The site on the PH domain of the anillin-related medial ring protein mid1, from Schizosaccharomyces pombe, poses a problem of mixed chemistry. Arginines and exposed backbone along its strands lie beside a short helix bearing a leucine, with acidic residues nearby. A binder has to cover the nonpolar surface while making up for the water it strips from polar groups.

Target sequence: LYNEGYLYRLEDSSIRRRFVVLRSKQLNFYAEKGGQYLDTFQLSKTVVSIPMVNFSEAVSNLGLVAGILATSVDRRHVQLFADSKKVCQKWLQVMNSRSF

Starting nanobody sequence: EVQLLESGGGEVQPGGSLRLSCAASGFTFSNYLMSWYRQAPGKQREWVSVIWTDGHPRYAESVKGRFTISRDNAKNTLYLQMSSLRAEDTAVYYCAKLQQGRDGYYLGGDPYWGQGTLVTVKP

Computed backbone of the complex, before any changes:
């Protein structure tokens, strides 16, 4: 187990609060801690970066100022936000250690 | 019809405290993210705090540690406990219902706004 905690995930036209577990090279998403498994994002062959796109609505209405974008070579992606820059930096570090 | 009625505003000395309330009706209160915004004279309305349906709160950096948002789903009421008030906190405070499906915040939706309640922090 490399990291776990709550993050916010962009899901179609909504932002939802999800419990995230990074294990091996997988981000596993759950509805809440100890709750229903939802899906998995594979980190193999992905680039993990701070997004260049400004999500001003997330900042202006939810106060989410720190984000992470993971994009695979086959163009799958997941856009995440964190409660703070410190949390974001931790997730960025651990996800990058597993992305290739 | 959706109605949001704020109360609890008034004049207070620096360092003082106030508790704002927002009585909600016309929708299933427990299904929605609720928020506080404020608008100082001559300024744009700005976000203050949001509370998720499960009670998880977030705060603007300028109020973190001083303000506490809470909700009572049984009474359809949103609260903002304000402490350590400063002159820059002077504003009309608005309760807002954010558009969302269950457990999420939907992008591009306009909030529904209350009438507002005035908070004045005097010198």
């Amino acid at each position: 187990l490399y990291n776990e905690g709550y993050l916010y995930r962009l899901e179609d036209s909504s932002i939802r609060r999800r419990f995230v577990v990074l294990r091996s090279k997988q981000l596993n998403f759950y509805a809440e801690k100890g709750g229903q498994y939802l899906d998995t994002f594979q980190l193999s062959k992905t680039v993990v970066s701070i997004p260049m796109v400004n999500f001003s609505e997330a900042v202006s209405n939810l106060g989410l100022v720190a984000g992470i974008l993971a994009t695979s070579v086959d163009r799958r992606h997941v856009q995440l936000f964190a409660d703070s820059k410190k949390v974001c930096q931790k997730w960025l570090q651990v996800m990058n250690s597993r992305s290739f | 019809e959706v109605q949001l009625l704020e109360s609890g505003g008034g004049e207070v000395q620096p360092g003082g405290s106030l508790r704002l309330s927002c009585a909600a009706s016309g929708f299933t209160f427990s299904n929605y993210l609720m928020s506080w915004y404020r608008q100082a004279p001559g300024k744009q309305r700005e976000w203050v705090s949001v509370i998720w349906t499960d009670g998880h709160p977030r705060y603007a950096e300028s109020v973190k540690g001083r303000f506490t948002i809470s909700r009572d789903n049984a009474k359809n009421t949103l609260y903002l406990q304000m402490s350590s008030l400063r002159a820059e906190d002077t504003a009309v405070y608005y309760c807002a219902k954010l558009q969302q499906g269950r457990d999420g915040y939907y992008l591009g939706g306009d909030p529904y706004w209350g009438q507002g309640t005035l908070v004045t922090v005097k010198p």

Structures and effects on binding here are a prediction model's presumably reasonable guesses, and none has been measured. Numbering runs sequentially along each chain, not by an antibody scheme.

In the starting design, which is the first lead, binder W47, V50 and W52 gather around target L62. In CDR2, binder D54 and H56 engage target R17, while binder R58 pairs with target D83. CDR3 follows target S13 to R16 and reaches across to E57 and N61.

## Variant 1

Changing Y to V at position 105 is expected to reduce affinity. This CDR3 tyrosine lies against target E57, N61 and L62 and hydrogen-bonds to E57 and N61. Valine keeps the L62 contact and the backbone bond to target I15, but appears too short to reach the polar pair. Binder G108 also loses its bond to E57.

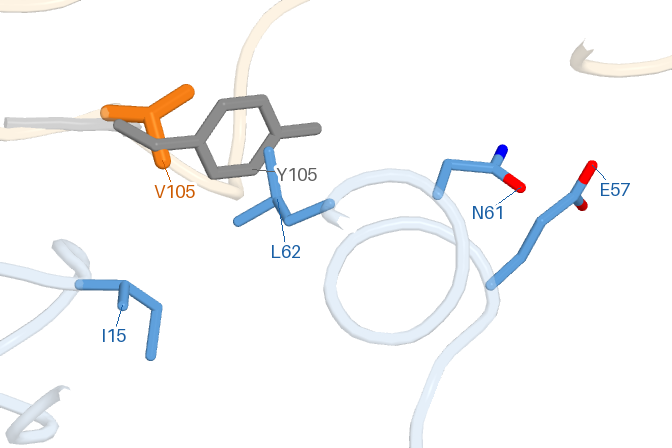
Y to V at position 105, with the old side chain gray, the new one orange, and target I15, E57, N61 and L62 blue. The close-ups each come from a single predicted structure, whose polar contacts are dashed; the text counts only contacts that most of the models share.

## Variant 2

Mutating Y to R at position 105 is expected to reduce affinity sharply. The complex cannot be placed reliably, so the new contacts are unknown. Plausibly, a flexible, charged chain is a poor substitute for a ring resting on target L62.

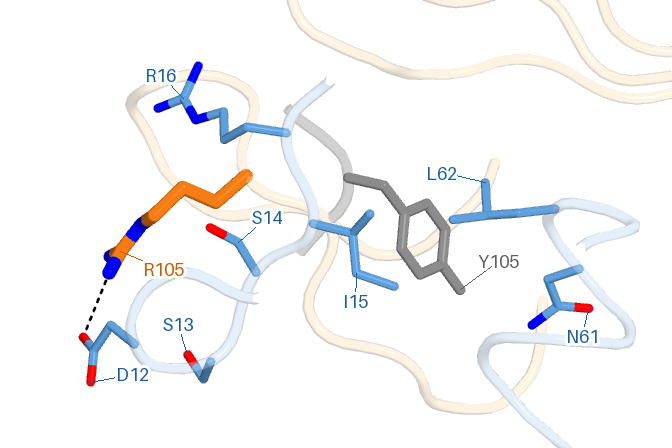
Y to R at position 105, with target I15, R16, N61 and L62.

## Variant 3

With L to T at position 107, predicted affinity falls. Threonine preserves the backbone pairing with target S13 and adds a bond to that backbone, but its packing moves from S13 and E57 to target I15 and A58. Binder Y105 loses its bond to E57, and binder D110 approaches that like charge, so the cost may lie in the rearrangement.

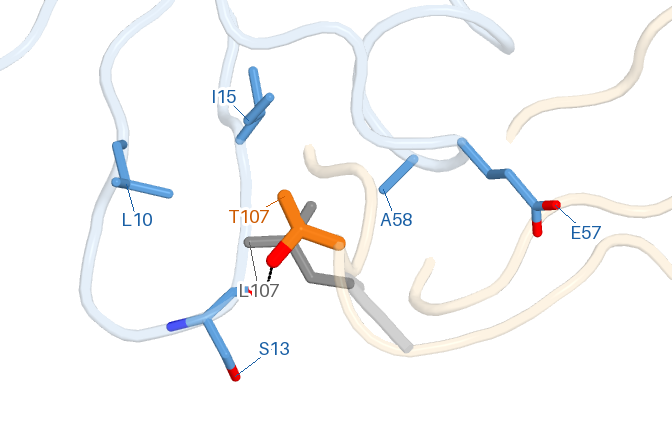
L to T at position 107, among target S13, I15, E57 and A58.

## Variant 4

The mutation R to N at position 58 is expected to enhance affinity, and this variant becomes the current lead. Asparagine retains hydrogen bonds to the backbone of target L62 and G63, while giving up contact with target L64 and the salt bridge to D83. These losses do not explain a gain, though a compact neutral amide may satisfy the backbone at a lower cost in desolvation and flexibility.

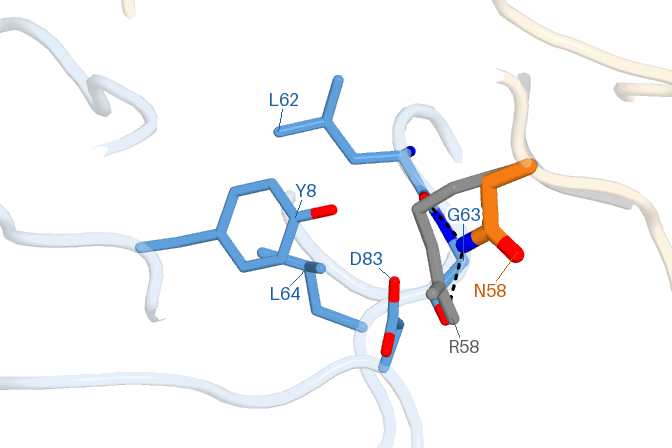
R to N at position 58, beside target L62, G63, L64 and D83.

## Variant 5

Together, H to W at position 56, Y to T at position 105 and Y to S at position 106 are expected to leave affinity about unchanged, so the current lead stays. Binder W56 keeps contact with target Y8 and R17 and adds a hydrogen bond to D83. Binder T105 lets go of target E57 and N61, and S106 only grazes target S13 and S14. New bonds elsewhere, including binder Q100 to target S14, may help offset the losses.

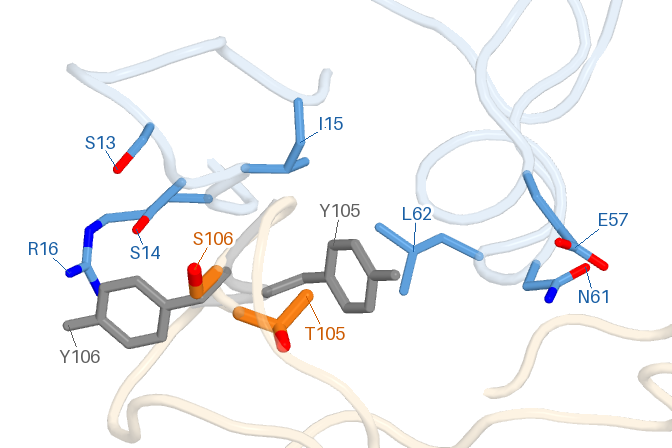
Y to T at position 105 and Y to S at position 106, with target S13, E57, N61 and L62.

## Variant 6

Pairing Y to I at position 105 with Y to T at position 106 is expected to reduce affinity. Isoleucine holds target I15 and L62 but not E57 or N61, and threonine merely brushes target S13, where tyrosine rested. These losses resemble those of variant 5, without its possibly compensating bonds.

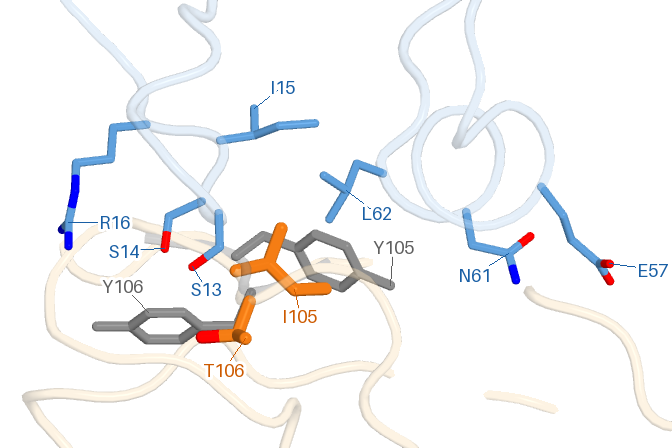
Y to I at position 105 and Y to T at position 106, with target S13, I15, E57 and L62.

## Variant 7

For N to W at position 58, a large reduction in affinity is expected. No dependable arrangement of the complex emerges. A bulky indole probably cannot fit where the small amide bonds to the backbone of target L62 and G63.

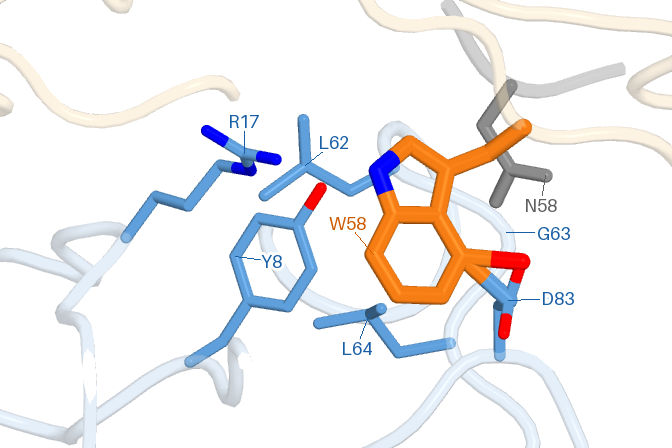
N to W at position 58, with target Y8, L62, G63 and D83.

## Variant 8

Combining R to K at position 102, D to E at position 103 and Y to W at position 105 greatly reduces predicted affinity. Binder D103 makes only glancing contact in the current lead, whereas E103 forms a salt bridge with target R18. However, binder K102 loses the backbone bond to target R16, and W105 trades tyrosine's contacts for target A58. CDR3 seems to slip from its seat along the strand.

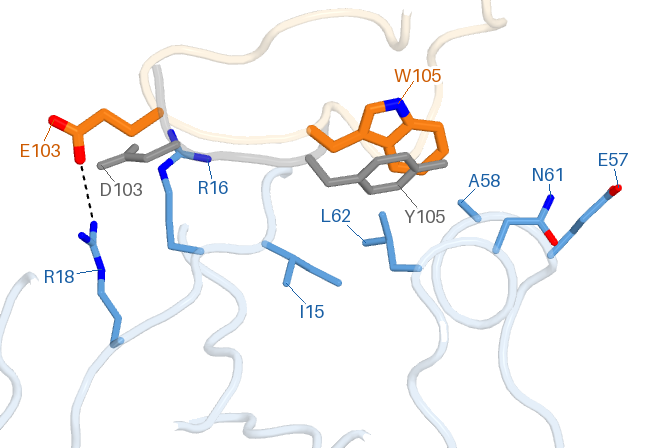
Y to W at position 105 and D to E at position 103, with target I15, R16, R18 and A58.

## Variant 9

The mutations L to D at position 33, W to Y at position 52 and Y to H at position 106 are expected to reduce affinity severely. The resulting geometry is uncertain. In the current lead, binder W52 spans target Y8, R16, R17 and L62, and binder Y106 rests on target S13. Shrinking either ring could hurt, as could a charge at binder position 33, near L62.

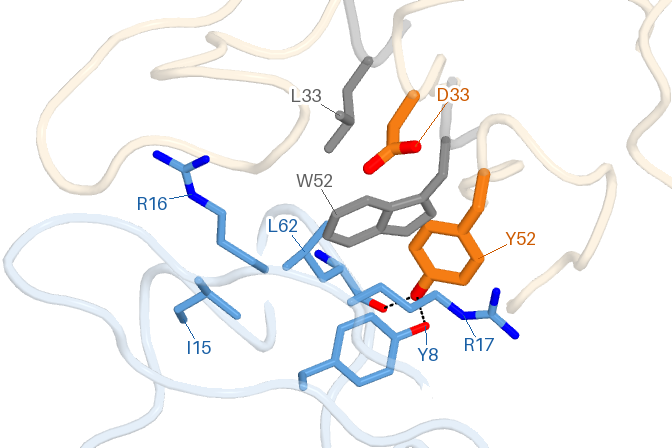
W to Y at position 52 and L to D at position 33, with target Y8, R17 and L62.

## Variant 10

With N to P at position 58 and G to H at position 109, expected affinity drops steeply. Proline meets target D83 but has no donor for the backbone of target L62 and G63. Binder H56 also loses its bonds to target Y8 and R17. Position 109 stays marginal to target E57, which suggests that the damage lies in CDR2.

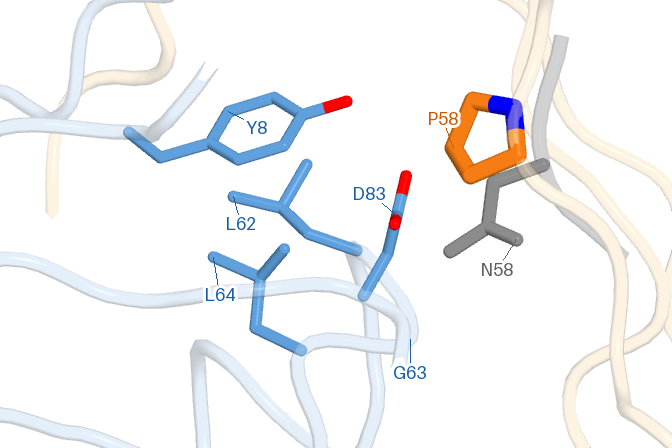
N to P at position 58, near target L62, G63 and D83.

## Variant 11

Introducing D to Y at position 54, H to Y at position 56 and D to Q at position 103 is expected to reduce affinity greatly. The model settles on no clear binding mode. The mutations remove the charge that pairs with target R17 and the histidine that bonds to target Y8 and R17, both plausible but unseparated causes.

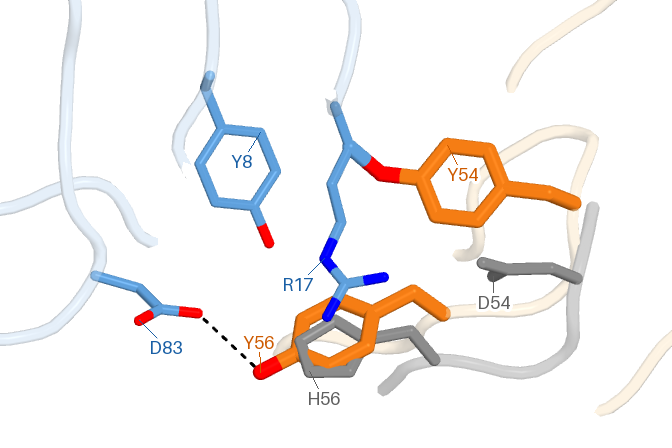
H to Y at position 56 and D to Y at position 54, with target Y8, R17 and D83.

## Variant 12

Predicted affinity declines with D to P at position 103 and L to N at position 107. Asparagine loses leucine's backbone pairing with target S13 and its contact with E57. Proline remains peripheral, but neighbouring binder R102 loses its bond to target R16. New contacts from binder Y105 to target E11 and S14 apparently do not compensate.

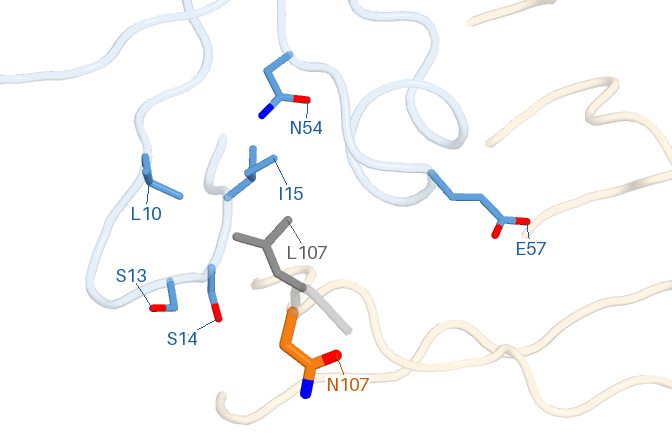
L to N at position 107, with target S13, S14, I15 and E57.

## Variant 13

On its own, V to H at position 50 is expected to reduce affinity drastically. Valine sits against target L62, while the histidine variant yields no trustworthy structure. A larger, polar ring likely disrupts the nonpolar cradle around that leucine.

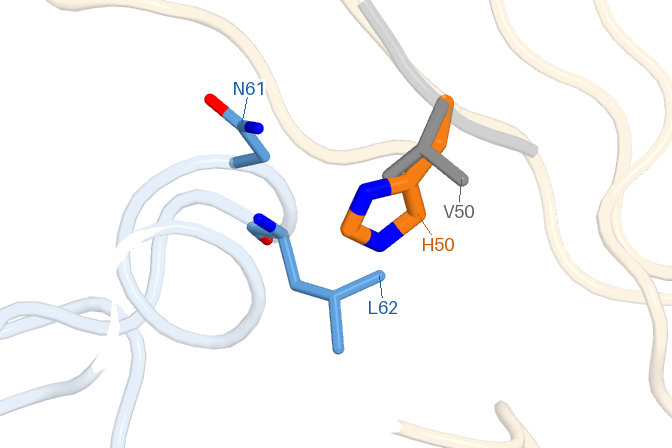
V to H at position 50, with target N61 and L62.

## Variant 14

Changing H to F at position 56 and N to S at position 58 brings a large predicted loss of affinity. Phenylalanine still lies against target R17 but cannot hydrogen-bond to it or to target Y8. Serine misses the backbone of target L62 and G63, and binder D54 loses its salt bridge. Shape alone seems insufficient for this polar patch.

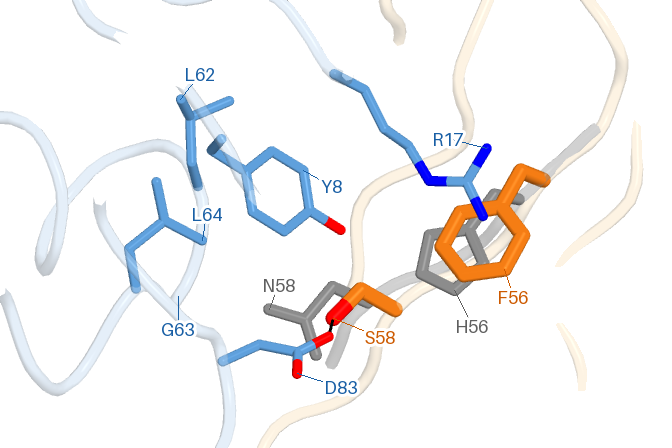
H to F at position 56 and N to S at position 58, with target Y8, R17, L62 and G63.

## Variant 15

Together, N to G at position 58 and G to A at position 109 are expected to reduce affinity markedly. Neither new residue keeps a lasting contact. The bonds to target L62 and G63 vanish with the amide, and binder Y105 shifts from target E57 to A58. Either mutation could contribute.

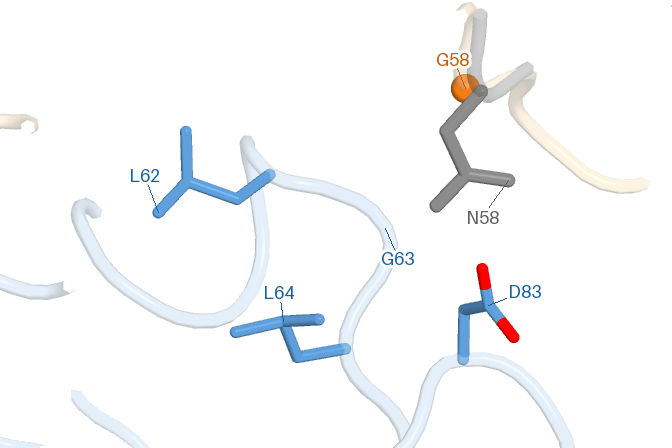
N to G at position 58, with target L62, G63, L64 and D83.

## Variant 16

Pairing R to M at position 102 with D to G at position 103 is expected to enhance affinity, and both mutations join N58 in the current lead. Methionine keeps the backbone bond to target R16, and glycine, like aspartate, only skims the strand. The contacts do not explain the gain. Removing a positive charge near the target's arginines may help, or glycine may relax the loop.

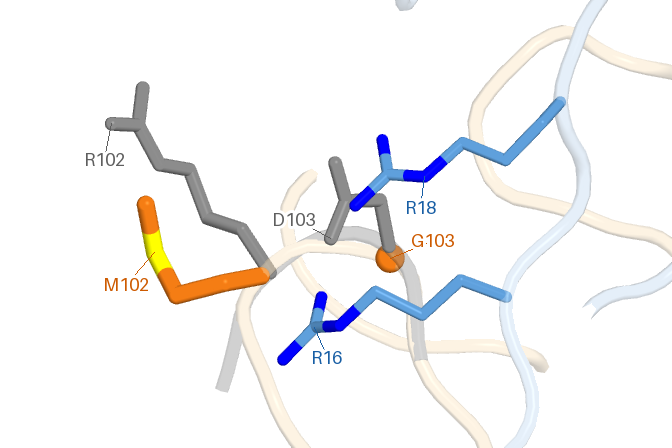
R to M at position 102 and D to G at position 103, with target R16 and R18.

## Variant 17

For Y to I at position 105 with L to Q at position 107, much lower affinity is expected. Isoleucine only brushes target A58, and glutamine rests on target S13. The backbone pairings with target I15 and S13 disappear, as does the bond from binder M102 to target R16, suggesting that CDR3 has lost its register.

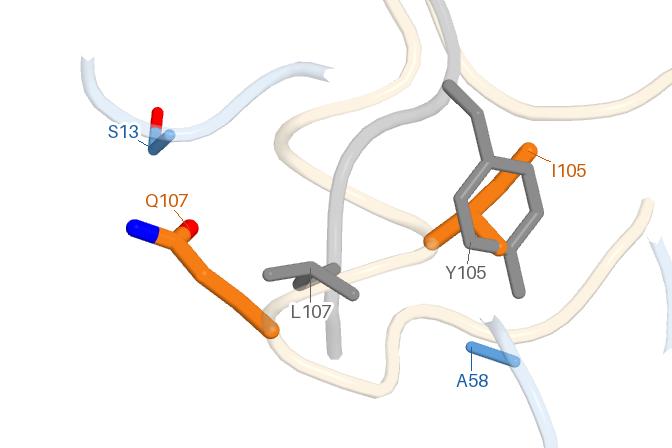
Y to I at position 105 and L to Q at position 107, with target S13 and A58 and the old binder superimposed on the new pose.

## Variant 18

Combining L to V at position 33, L to S at position 98 and Y to F at position 105 is expected to enhance affinity, and all are kept. Phenylalanine retains the backbone bond to target I15 and contact with L62, while releasing target E57 and N61. Binder V33 and S98 make no persistent contact. Binder N58 gains a bond to target Y8, while binder Y37 loses its bond to N61. No single mutation can be credited, and since valine at 105 makes the same contacts as phenylalanine, those alone do not explain the gain.

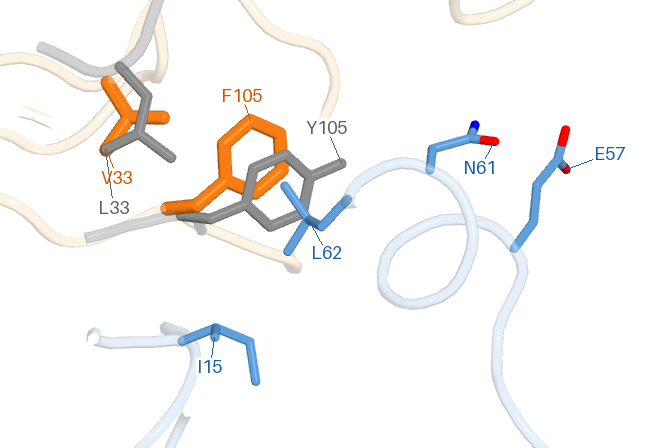
Y to F at position 105 and L to V at position 33, with target I15, E57, N61 and L62.

## What the predictions favor

Variant 18 is the best design overall, with a confidently modelled interface and far higher expected affinity than the start. It carries V33, N58, S98, M102, G103 and F105.

Final sequence: EVQLLESGGGEVQPGGSLRLSCAASGFTFSNYVMSWYRQAPGKQREWVSVIWTDGHPNYAESVKGRFTISRDNAKNTLYLQMSSLRAEDTAVYYCAKSQQGMGGFYLGGDPYWGQGTLVTVKP

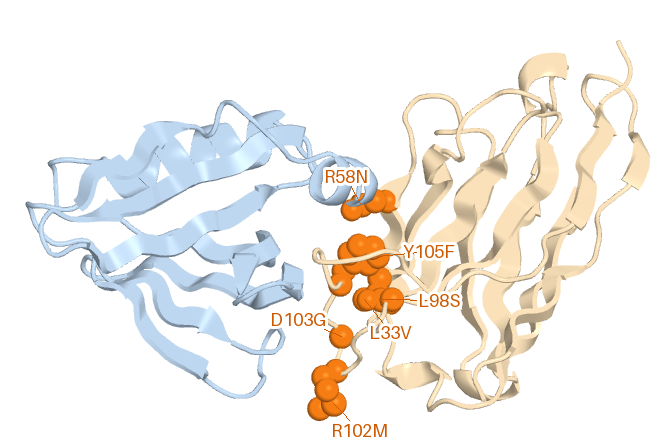
The final complex, with the target pale blue, the binder pale orange and side chains that differ from the start as orange spheres.

The predictions favor a nonpolar enclosure for target L62, built from binder W47, V50, W52 and F105. Beside it they favor polar partners: an acid at binder position 54 for target R17, a hydrogen-bonding ring at 56 for target Y8, and asparagine at 58 for the L62 backbone. Histidine serves at 56, with tryptophan tolerated in one combination.

In CDR3, they favor backbone bonds from binder positions 102, 105 and 107 to target R16, I15 and S13, respectively. The preferred side chains are methionine and glycine together at 102 and 103, phenylalanine or tyrosine at 105, and leucine at 107.

Single mutations argue against histidine at binder position 50, tryptophan at 58, valine or arginine at 105, and threonine at 107. Combined mutations also caution against stripping hydrogen-bonding groups from CDR2 or pulling CDR3 off the strand, even in exchange for a new salt bridge.